Nanobody design against a Shewanella histidine kinase

The site on this Shewanella histidine kinase posed a mixed chemical problem. Aromatic and aliphatic side chains from its helices and strands lay among acidic and basic ones, so a binder had to cover greasy surface while finding suitable partners for the charges around it.

Target sequence: MPKIIFNSGELNQVLINILVNAIQACEYMTNHTSKIGVDLTQVNDEILLNVTDNGCGMSEEVQQRIFDAFYTTKPVGTGTGIGMSIVLQILEQHDAKIVVKSELNKGTSIQIYFPISTSM

Starting nanobody (VHH): QVQLAESGGGLVQPGGSLRLSCSASGGLSNIAIAGWYRQAPGKQRELVASIIDVGPPTTNYADSVKGRFTISRDNVEKRVYLEMNNLKPEDTAVYYCNAQRLLRNYWGQGTQVTVSS

The predicted pose of the binder on its target:
């Protein structure tokens, strides 16, 4: 039988955590019309999730520091930083791929590609 | 952890061709971005080519290699390739395989490419 399919709870947790990040990135902007896009498409036996925002974005230097922090910083209390660590754990369990494209003051795009041809 | 190993470097005359290969421990399944960088003596490491394999694959090339180099990914052989054609002396460098898995970057040890008469 194929690999285990993302259950709706795991997909919701991935989506919610990514959306919270997009909303927060837009909240740092002033005199700005916030735009957040969500696209979920199926290509063959895989799902492509794309979440985009026109928020504050990140320079390449900031991106590298933040990405490293997901693996080295232990969470203290509650907060939005915990969300991406949870997303990465779910993605690892399902052999998923993730790409972040970001440009300072232009926004962020998060693309996730995960298989759906699985069974228990 | 992902371990990367390059092969295929060597000495070649100007106008010649080489094919670099990079293997990844555990295969390519979680690797969203793979690429080749190079570093000539006294210079900074620079991107040569990358391939993003989330959705339809997309590629990016340094201007200096467009039309001459081709990056590709073979999930069956679990390898990333750089086909280098019409090589020039300025292509002389150590070439490094790079892979990004779940936002973390990994690097190979490098393979020497020398283009000389």

Residues were numbered sequentially along each chain, without an antibody numbering scheme. Every structure and every effect on binding described here came from a computer prediction, and none was measured.

At the start, the nanobody's CDR3 lay against the target's helices and the neighbouring strand, while CDR1 and CDR2 met the stretch from target Asp95 to Val99. Each mutant was made from the best design up to that point, called the working design, and compared with it.

Mutant 1. Asn30Asp changed a CDR1 residue that had rested against target Asp95 and hydrogen-bonded to the backbone of target Ala96. The variant's predicted affinity was far lower than the working design's, and the swap was dropped. No reliable bound arrangement emerged. Aspartate has nearly the shape of asparagine, but it cannot donate a side-chain hydrogen bond, and its charge was probably unwelcome beside Asp95.

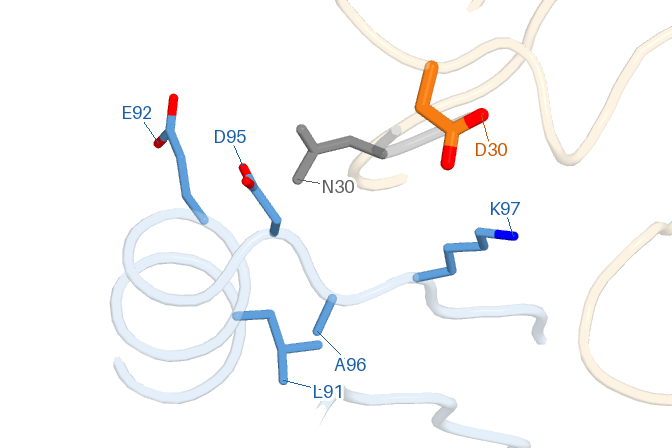
Asn30Asp laid onto the earlier design's pose, with the old side chain in gray, the new one in orange and target residues, including Asp95 and Ala96, in blue. Throughout, dashed lines are the polar contacts of just the one model drawn; the description keeps to bonds found in a majority of the models.

Mutant 2. Leu103Pro replaced the CDR3 leucine that had nestled among target Phe67, Phe70, Leu88, Ile98 and Val100. Modelled binding strength seemed far below that of the working design, which was retained. The mutant could not be placed on the target with confidence. Proline has a shorter reach and restricts the backbone, so it probably could not fill this hydrophobic pocket as leucine had.

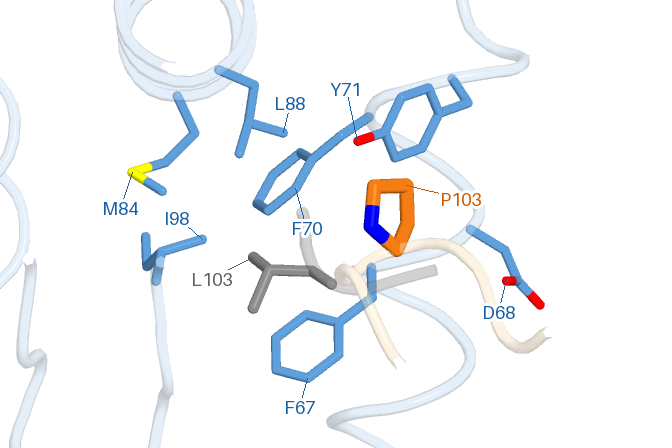
Leu103Pro laid onto the earlier design's pose, with target Phe67, Phe70, Leu88 and Ile98.

Mutant 3. Gly55Ser added a side chain at a CDR2 position that had only grazed target Tyr113. The predicted binding outlook was positive, and this mutant became the working design. Ser55 lay against target Asn44 and hydrogen-bonded to it through both backbone and side chain. Elsewhere, binder Val54 came away from target Lys97, and framework Arg73 no longer sat close to that lysine's like charge. A small hydroxyl probably suited this polar loop, and relief of the repulsion may also have helped.

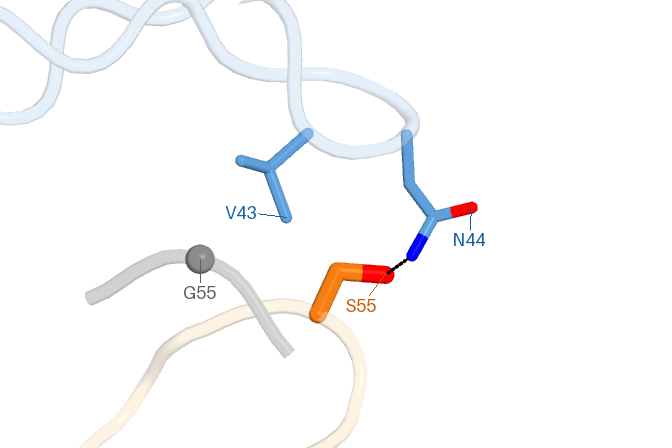
Gly55Ser, with the old binder laid onto the new pose, beside target Val43 and Asn44.

Mutant 4. Asp53Asn neutralised a CDR2 residue that had held target Lys97 by a salt bridge and a backbone hydrogen bond. Computed affinity worsened greatly, and Asp53 stayed. Asn53 kept the backbone bond but lost the salt bridge. The hydrogen bonds from binder Asn30 to target Ala96 and from binder Asn105 to target Gln64 also disappeared. The cost may therefore have reflected a wider loosening across the CDRs as well as the missing charge pair.

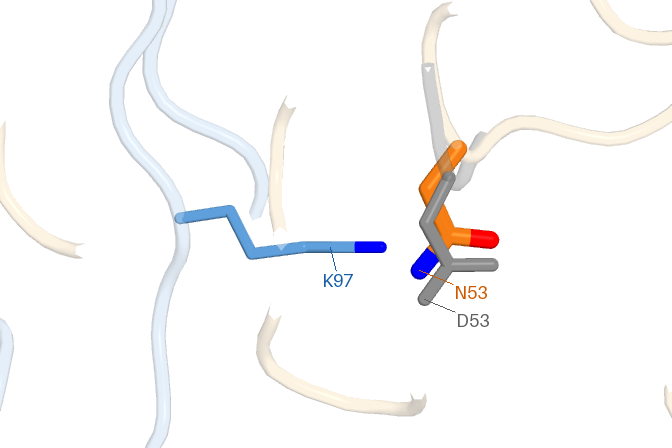
Asp53Asn beside target Lys97.

Mutant 5. Leu102Ile altered a CDR3 residue whose backbone had hydrogen-bonded to target Tyr71 and which had leaned on target Glu92. Against the working design, this variant had much lower predicted affinity and was set aside. Its position on the target was left uncertain. Isoleucine is as large and greasy as leucine but branches closer to the backbone, which may have disturbed the loop next to Leu103.

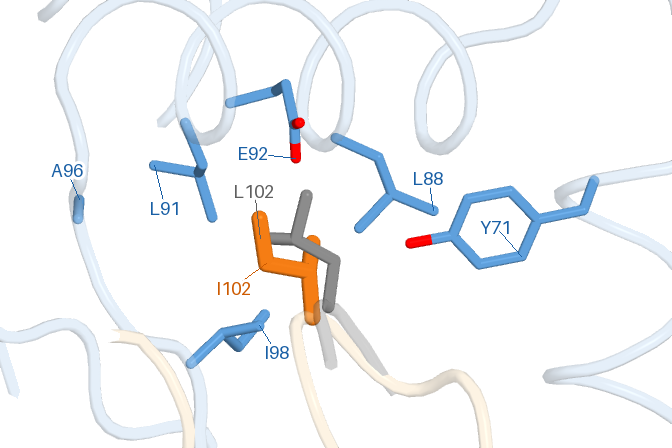
Leu102Ile with target Tyr71, Leu88, Leu91 and Glu92.

Mutant 6. Pro56Leu replaced a CDR2 proline that had made only glancing contact with target Asn44. Binding was predicted to be far weaker than for the working design, so the swap was not kept. The prediction yielded no dependable complex. Leucine may have fitted the local shape of the loop poorly, but the proline's sparse contacts did not explain so large an effect.

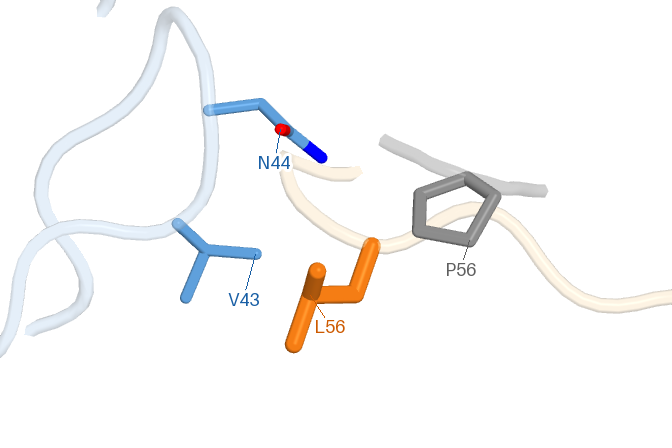
Pro56Leu laid onto the earlier design's pose, near target Val43 and Asn44.

Mutant 7. Asn30Glu put a longer, acidic side chain in place of the CDR1 amide that had bonded to the backbone of target Ala96. The computed outlook for binding was strongly negative, and Asn30 remained. No trustworthy binding mode was found. As with aspartate, the likely trouble was the loss of a hydrogen-bond donor together with a negative charge near target Asp95 and Glu92.

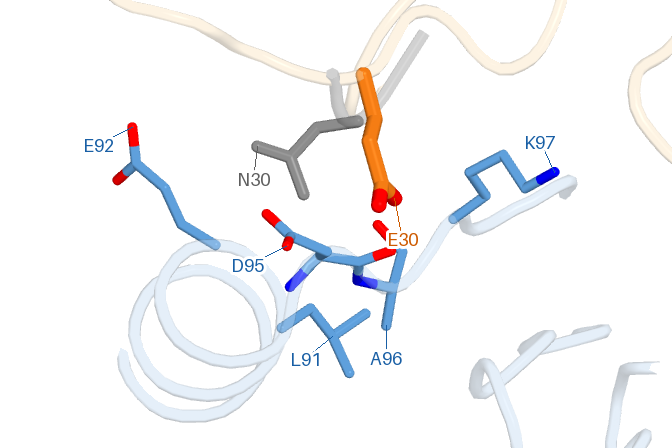
Asn30Glu laid onto the earlier design's pose, with target Glu92, Asp95 and Ala96.

Mutant 8. Leu103Phe brought an aromatic ring to the CDR3 position that had been surrounded by target Phe67, Phe70, Leu88, Ile98 and Val100. Expected affinity fell sharply, and the working design was unchanged. The mutant did not settle into a credible complex. Although the pocket had aromatic walls, a broad, rigid ring was probably the wrong shape for it.

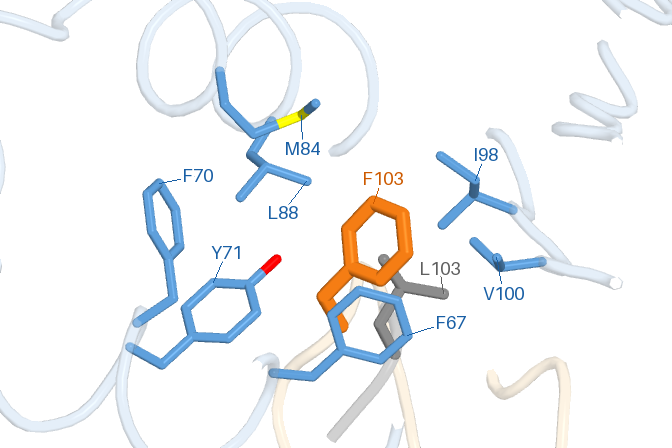
Leu103Phe among target Phe67, Phe70, Leu88, Ile98 and Val100.

Mutant 9. Leu103Val shortened the same leucine, which had spanned the target's pocket from Phe67 and Phe70 to Ile98 and Val100. The variant's modelled affinity was far below the working design's, so leucine stayed. Again the bound arrangement was unresolved. Valine probably left space unfilled. Together with proline and phenylalanine, it suggested that the pocket selected for leucine's length and shape as well as its hydrophobicity.

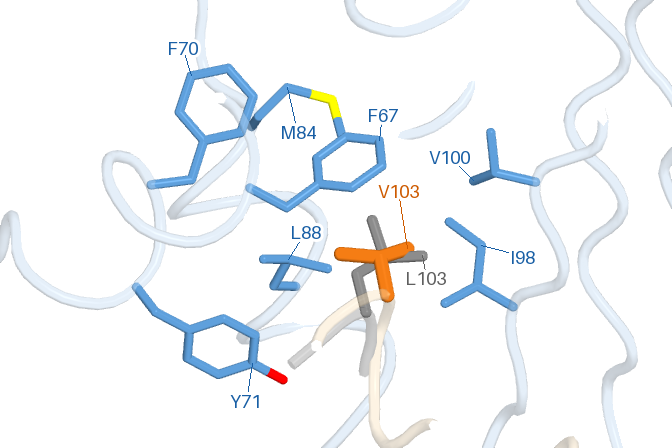
Leu103Val among target Phe67, Phe70, Leu88, Ile98 and Val100.

Mutant 10. Pro56Ile returned to the CDR2 proline that had just brushed target Asn44. Predicted binding strength was higher than for the working design, and the swap was carried forward alongside Gly55Ser. Ile56 packed against target Val43, binder Ile52 reached target Val99, and Ser55 gained backbone and side-chain hydrogen bonds to target Glu46. The salt bridge from binder Asp53 to target Lys97 was lost, so that pair was not indispensable in this arrangement. Since leucine had fared so differently, greasiness alone was an unlikely explanation. Isoleucine's branch near the backbone may have favoured a loop shape that seated CDR2 better on the strands.

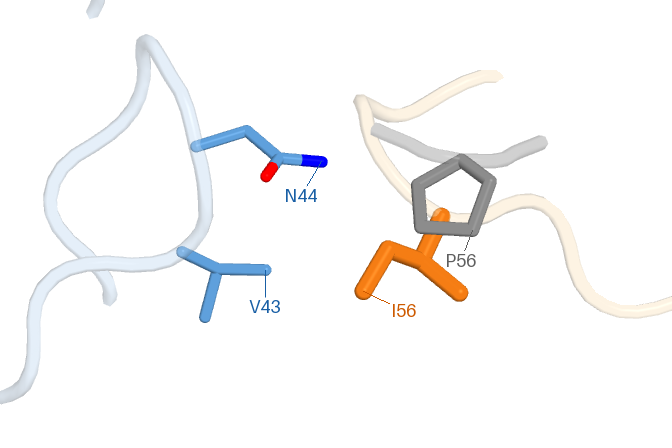
Pro56Ile beside target Val43 and Asn44.

Mutant 11. Asn30Gly removed the CDR1 side chain that had touched target Asp95 and bonded to the backbone of target Ala96. The modelled binding outlook was negative, and the swap was discarded. Gly30 had neither contact and only skimmed target Lys97. The penalty was smaller than for the acidic swaps on earlier designs, consistent with losing a useful amide without adding repulsion.

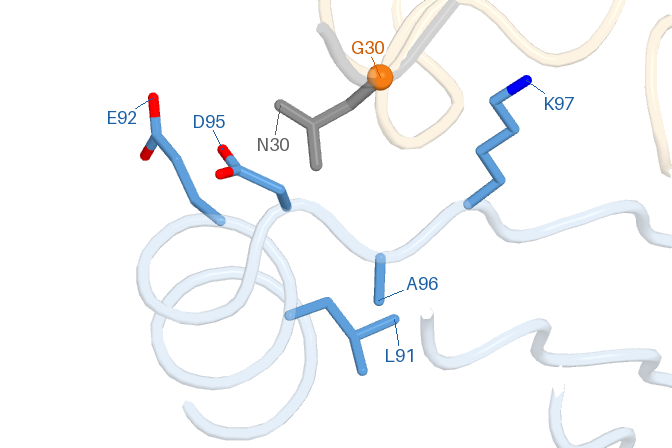
Asn30Gly with target Asp95, Ala96 and Lys97.

Mutant 12. Thr58Glu placed an acid at a CDR2 position that had made no lasting contact with the target. Predicted affinity improved, and the swap joined Gly55Ser + Pro56Ile in the working design. Glu58 formed a salt bridge with target Lys101, with no other contacts gained or lost. The longer side chain apparently reached an available positive charge at the edge of the site and extended the interface.

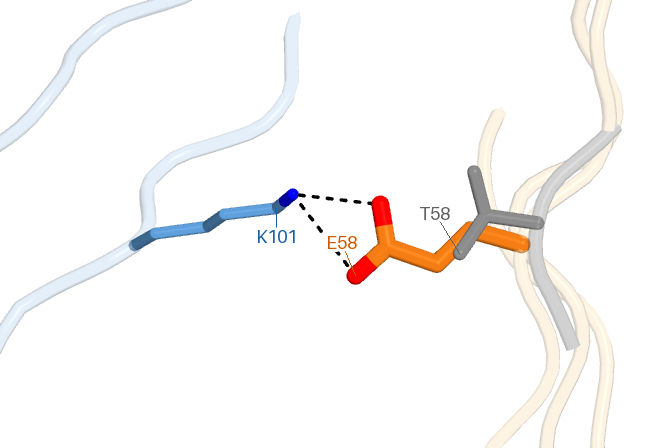
Thr58Glu beside target Lys101.

Mutant 13. Gln100Ile changed a CDR3 residue that had lightly touched target Phe67 and Ile98. Computed affinity was similar to that of the working design, which kept its glutamine. Ile100 made no persistent contact, while binder Asn30 gained a hydrogen bond to the backbone of target Leu91. The position probably lay too far from the hydrophobic patch for isoleucine to add packing.

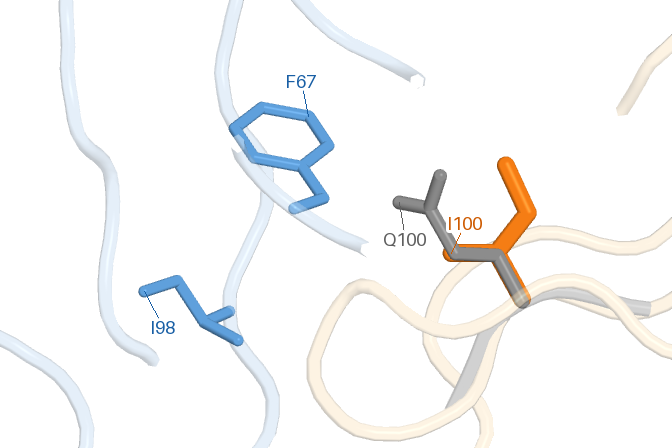
Gln100Ile near target Phe67 and Ile98.

Mutant 14. Gln100Val tried a smaller branched residue in place of that glutamine, at the fringe of target Phe67 and Ile98. Expected binding strength seemed level with the working design, and the swap was not adopted. Val100 also had no regular partner on the target. Binder Asn30 again picked up the backbone of target Leu91, this time giving up its packing on target Asp95. Both results suggested that the side chain at binder position 100 contributed little.

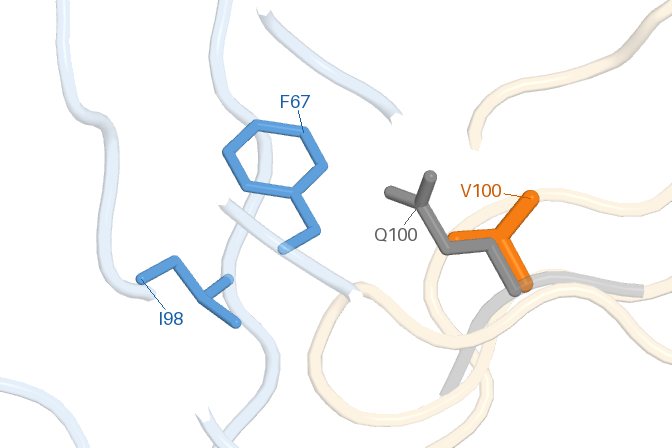
Gln100Val near target Phe67 and Ile98.

Mutant 15. Asn30Tyr put a large aromatic residue where the CDR1 asparagine had met target Asp95 and the backbone of target Ala96. The outlook for binding was predicted to be worse, so the working design stood. Tyr30 still lay against Asp95 but lacked the bond to Ala96. New hydrogen bonds formed from the backbone of binder Ser29 to target Lys97 and from binder Tyr37 to target Glu60, but they apparently did not make up for the short, well-placed amide.

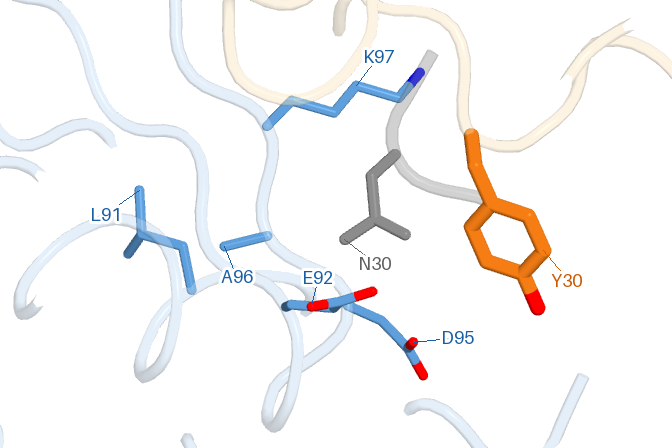
Asn30Tyr with target Asp95, Ala96 and Lys97.

Mutant 16. Asn30Gly was repeated with Glu58 now present, again removing the side chain that had contacted target Asp95 and Ala96. Predicted affinity worsened, and Asn30 was retained. Gly30 made only faint contact with target Lys97. The backbone of binder Ser55 bonded to target Asn44, while binder Arg73 moved back near the like charge of Lys97. The missing amide probably mattered here too, despite the added salt bridge in CDR2.

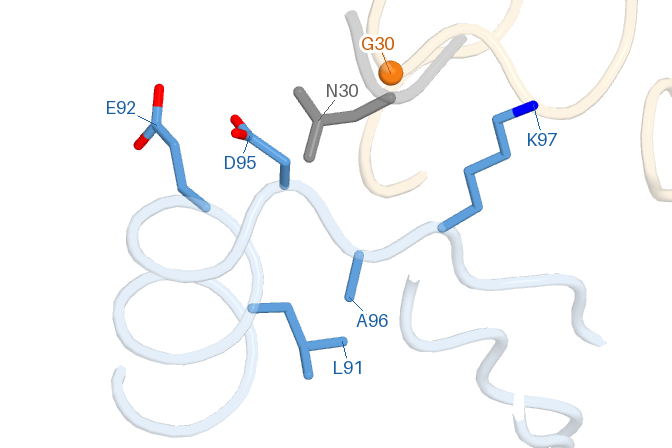
Asn30Gly with target Leu91, Glu92, Asp95, Ala96 and Lys97.

The best design overall was Gly55Ser + Pro56Ile + Thr58Glu, with all three swaps in CDR2. It was predicted to bind far better than the starting nanobody, and its interface was modelled with confidence.

Final nanobody: QVQLAESGGGLVQPGGSLRLSCSASGGLSNIAIAGWYRQAPGKQRELVASIIDVSIPETNYADSVKGRFTISRDNVEKRVYLEMNNLKPEDTAVYYCNAQRLLRNYWGQGTQVTVSS

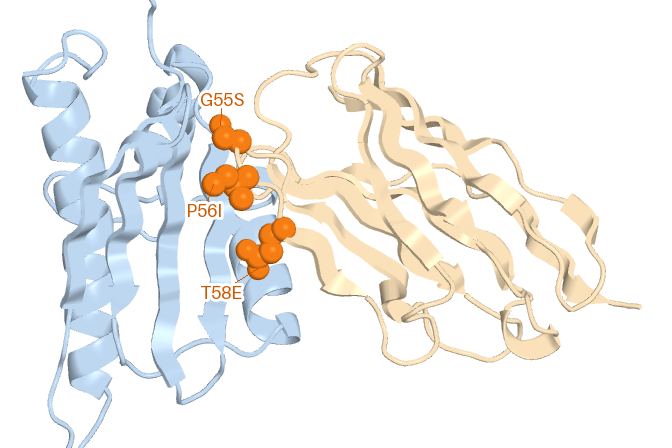
The whole final complex, with the target in pale blue, the binder in pale orange and the side chains that differ from the start as orange spheres.

For this target, the predictions favoured a hydrophobic CDR3 anchor of closely matched shape. Binder Leu103 filled the pocket of target Phe67, Phe70, Leu88, Ile98 and Val100, and binder Leu102 sat beside it against target Tyr71 and Glu92. Binder Arg101, Arg104 and Asn105 met target Glu92, Tyr71 and Gln64 respectively, although those three binder positions were never varied. In CDR1, the preferred residue at position 30 was asparagine, a short neutral amide able to bond to the backbone of target Ala96.

In CDR2, the predictions favoured a small hydroxyl at position 55 near target Asn44 and Glu46, isoleucine at 56 against target Val43, and glutamate at 58 opposite target Lys101. They also supported keeping aspartate at 53, even though only its backbone bond to target Lys97 remained in the final design. Binder position 100 tolerated branched hydrophobic residues but gained nothing from them. The modelled results argued most strongly against acids at binder position 30, asparagine at 53, and any of the tested replacements for Leu102 or Leu103. They also warned against treating leucine and isoleucine as interchangeable, since position 56 favoured isoleucine and position 102 favoured leucine.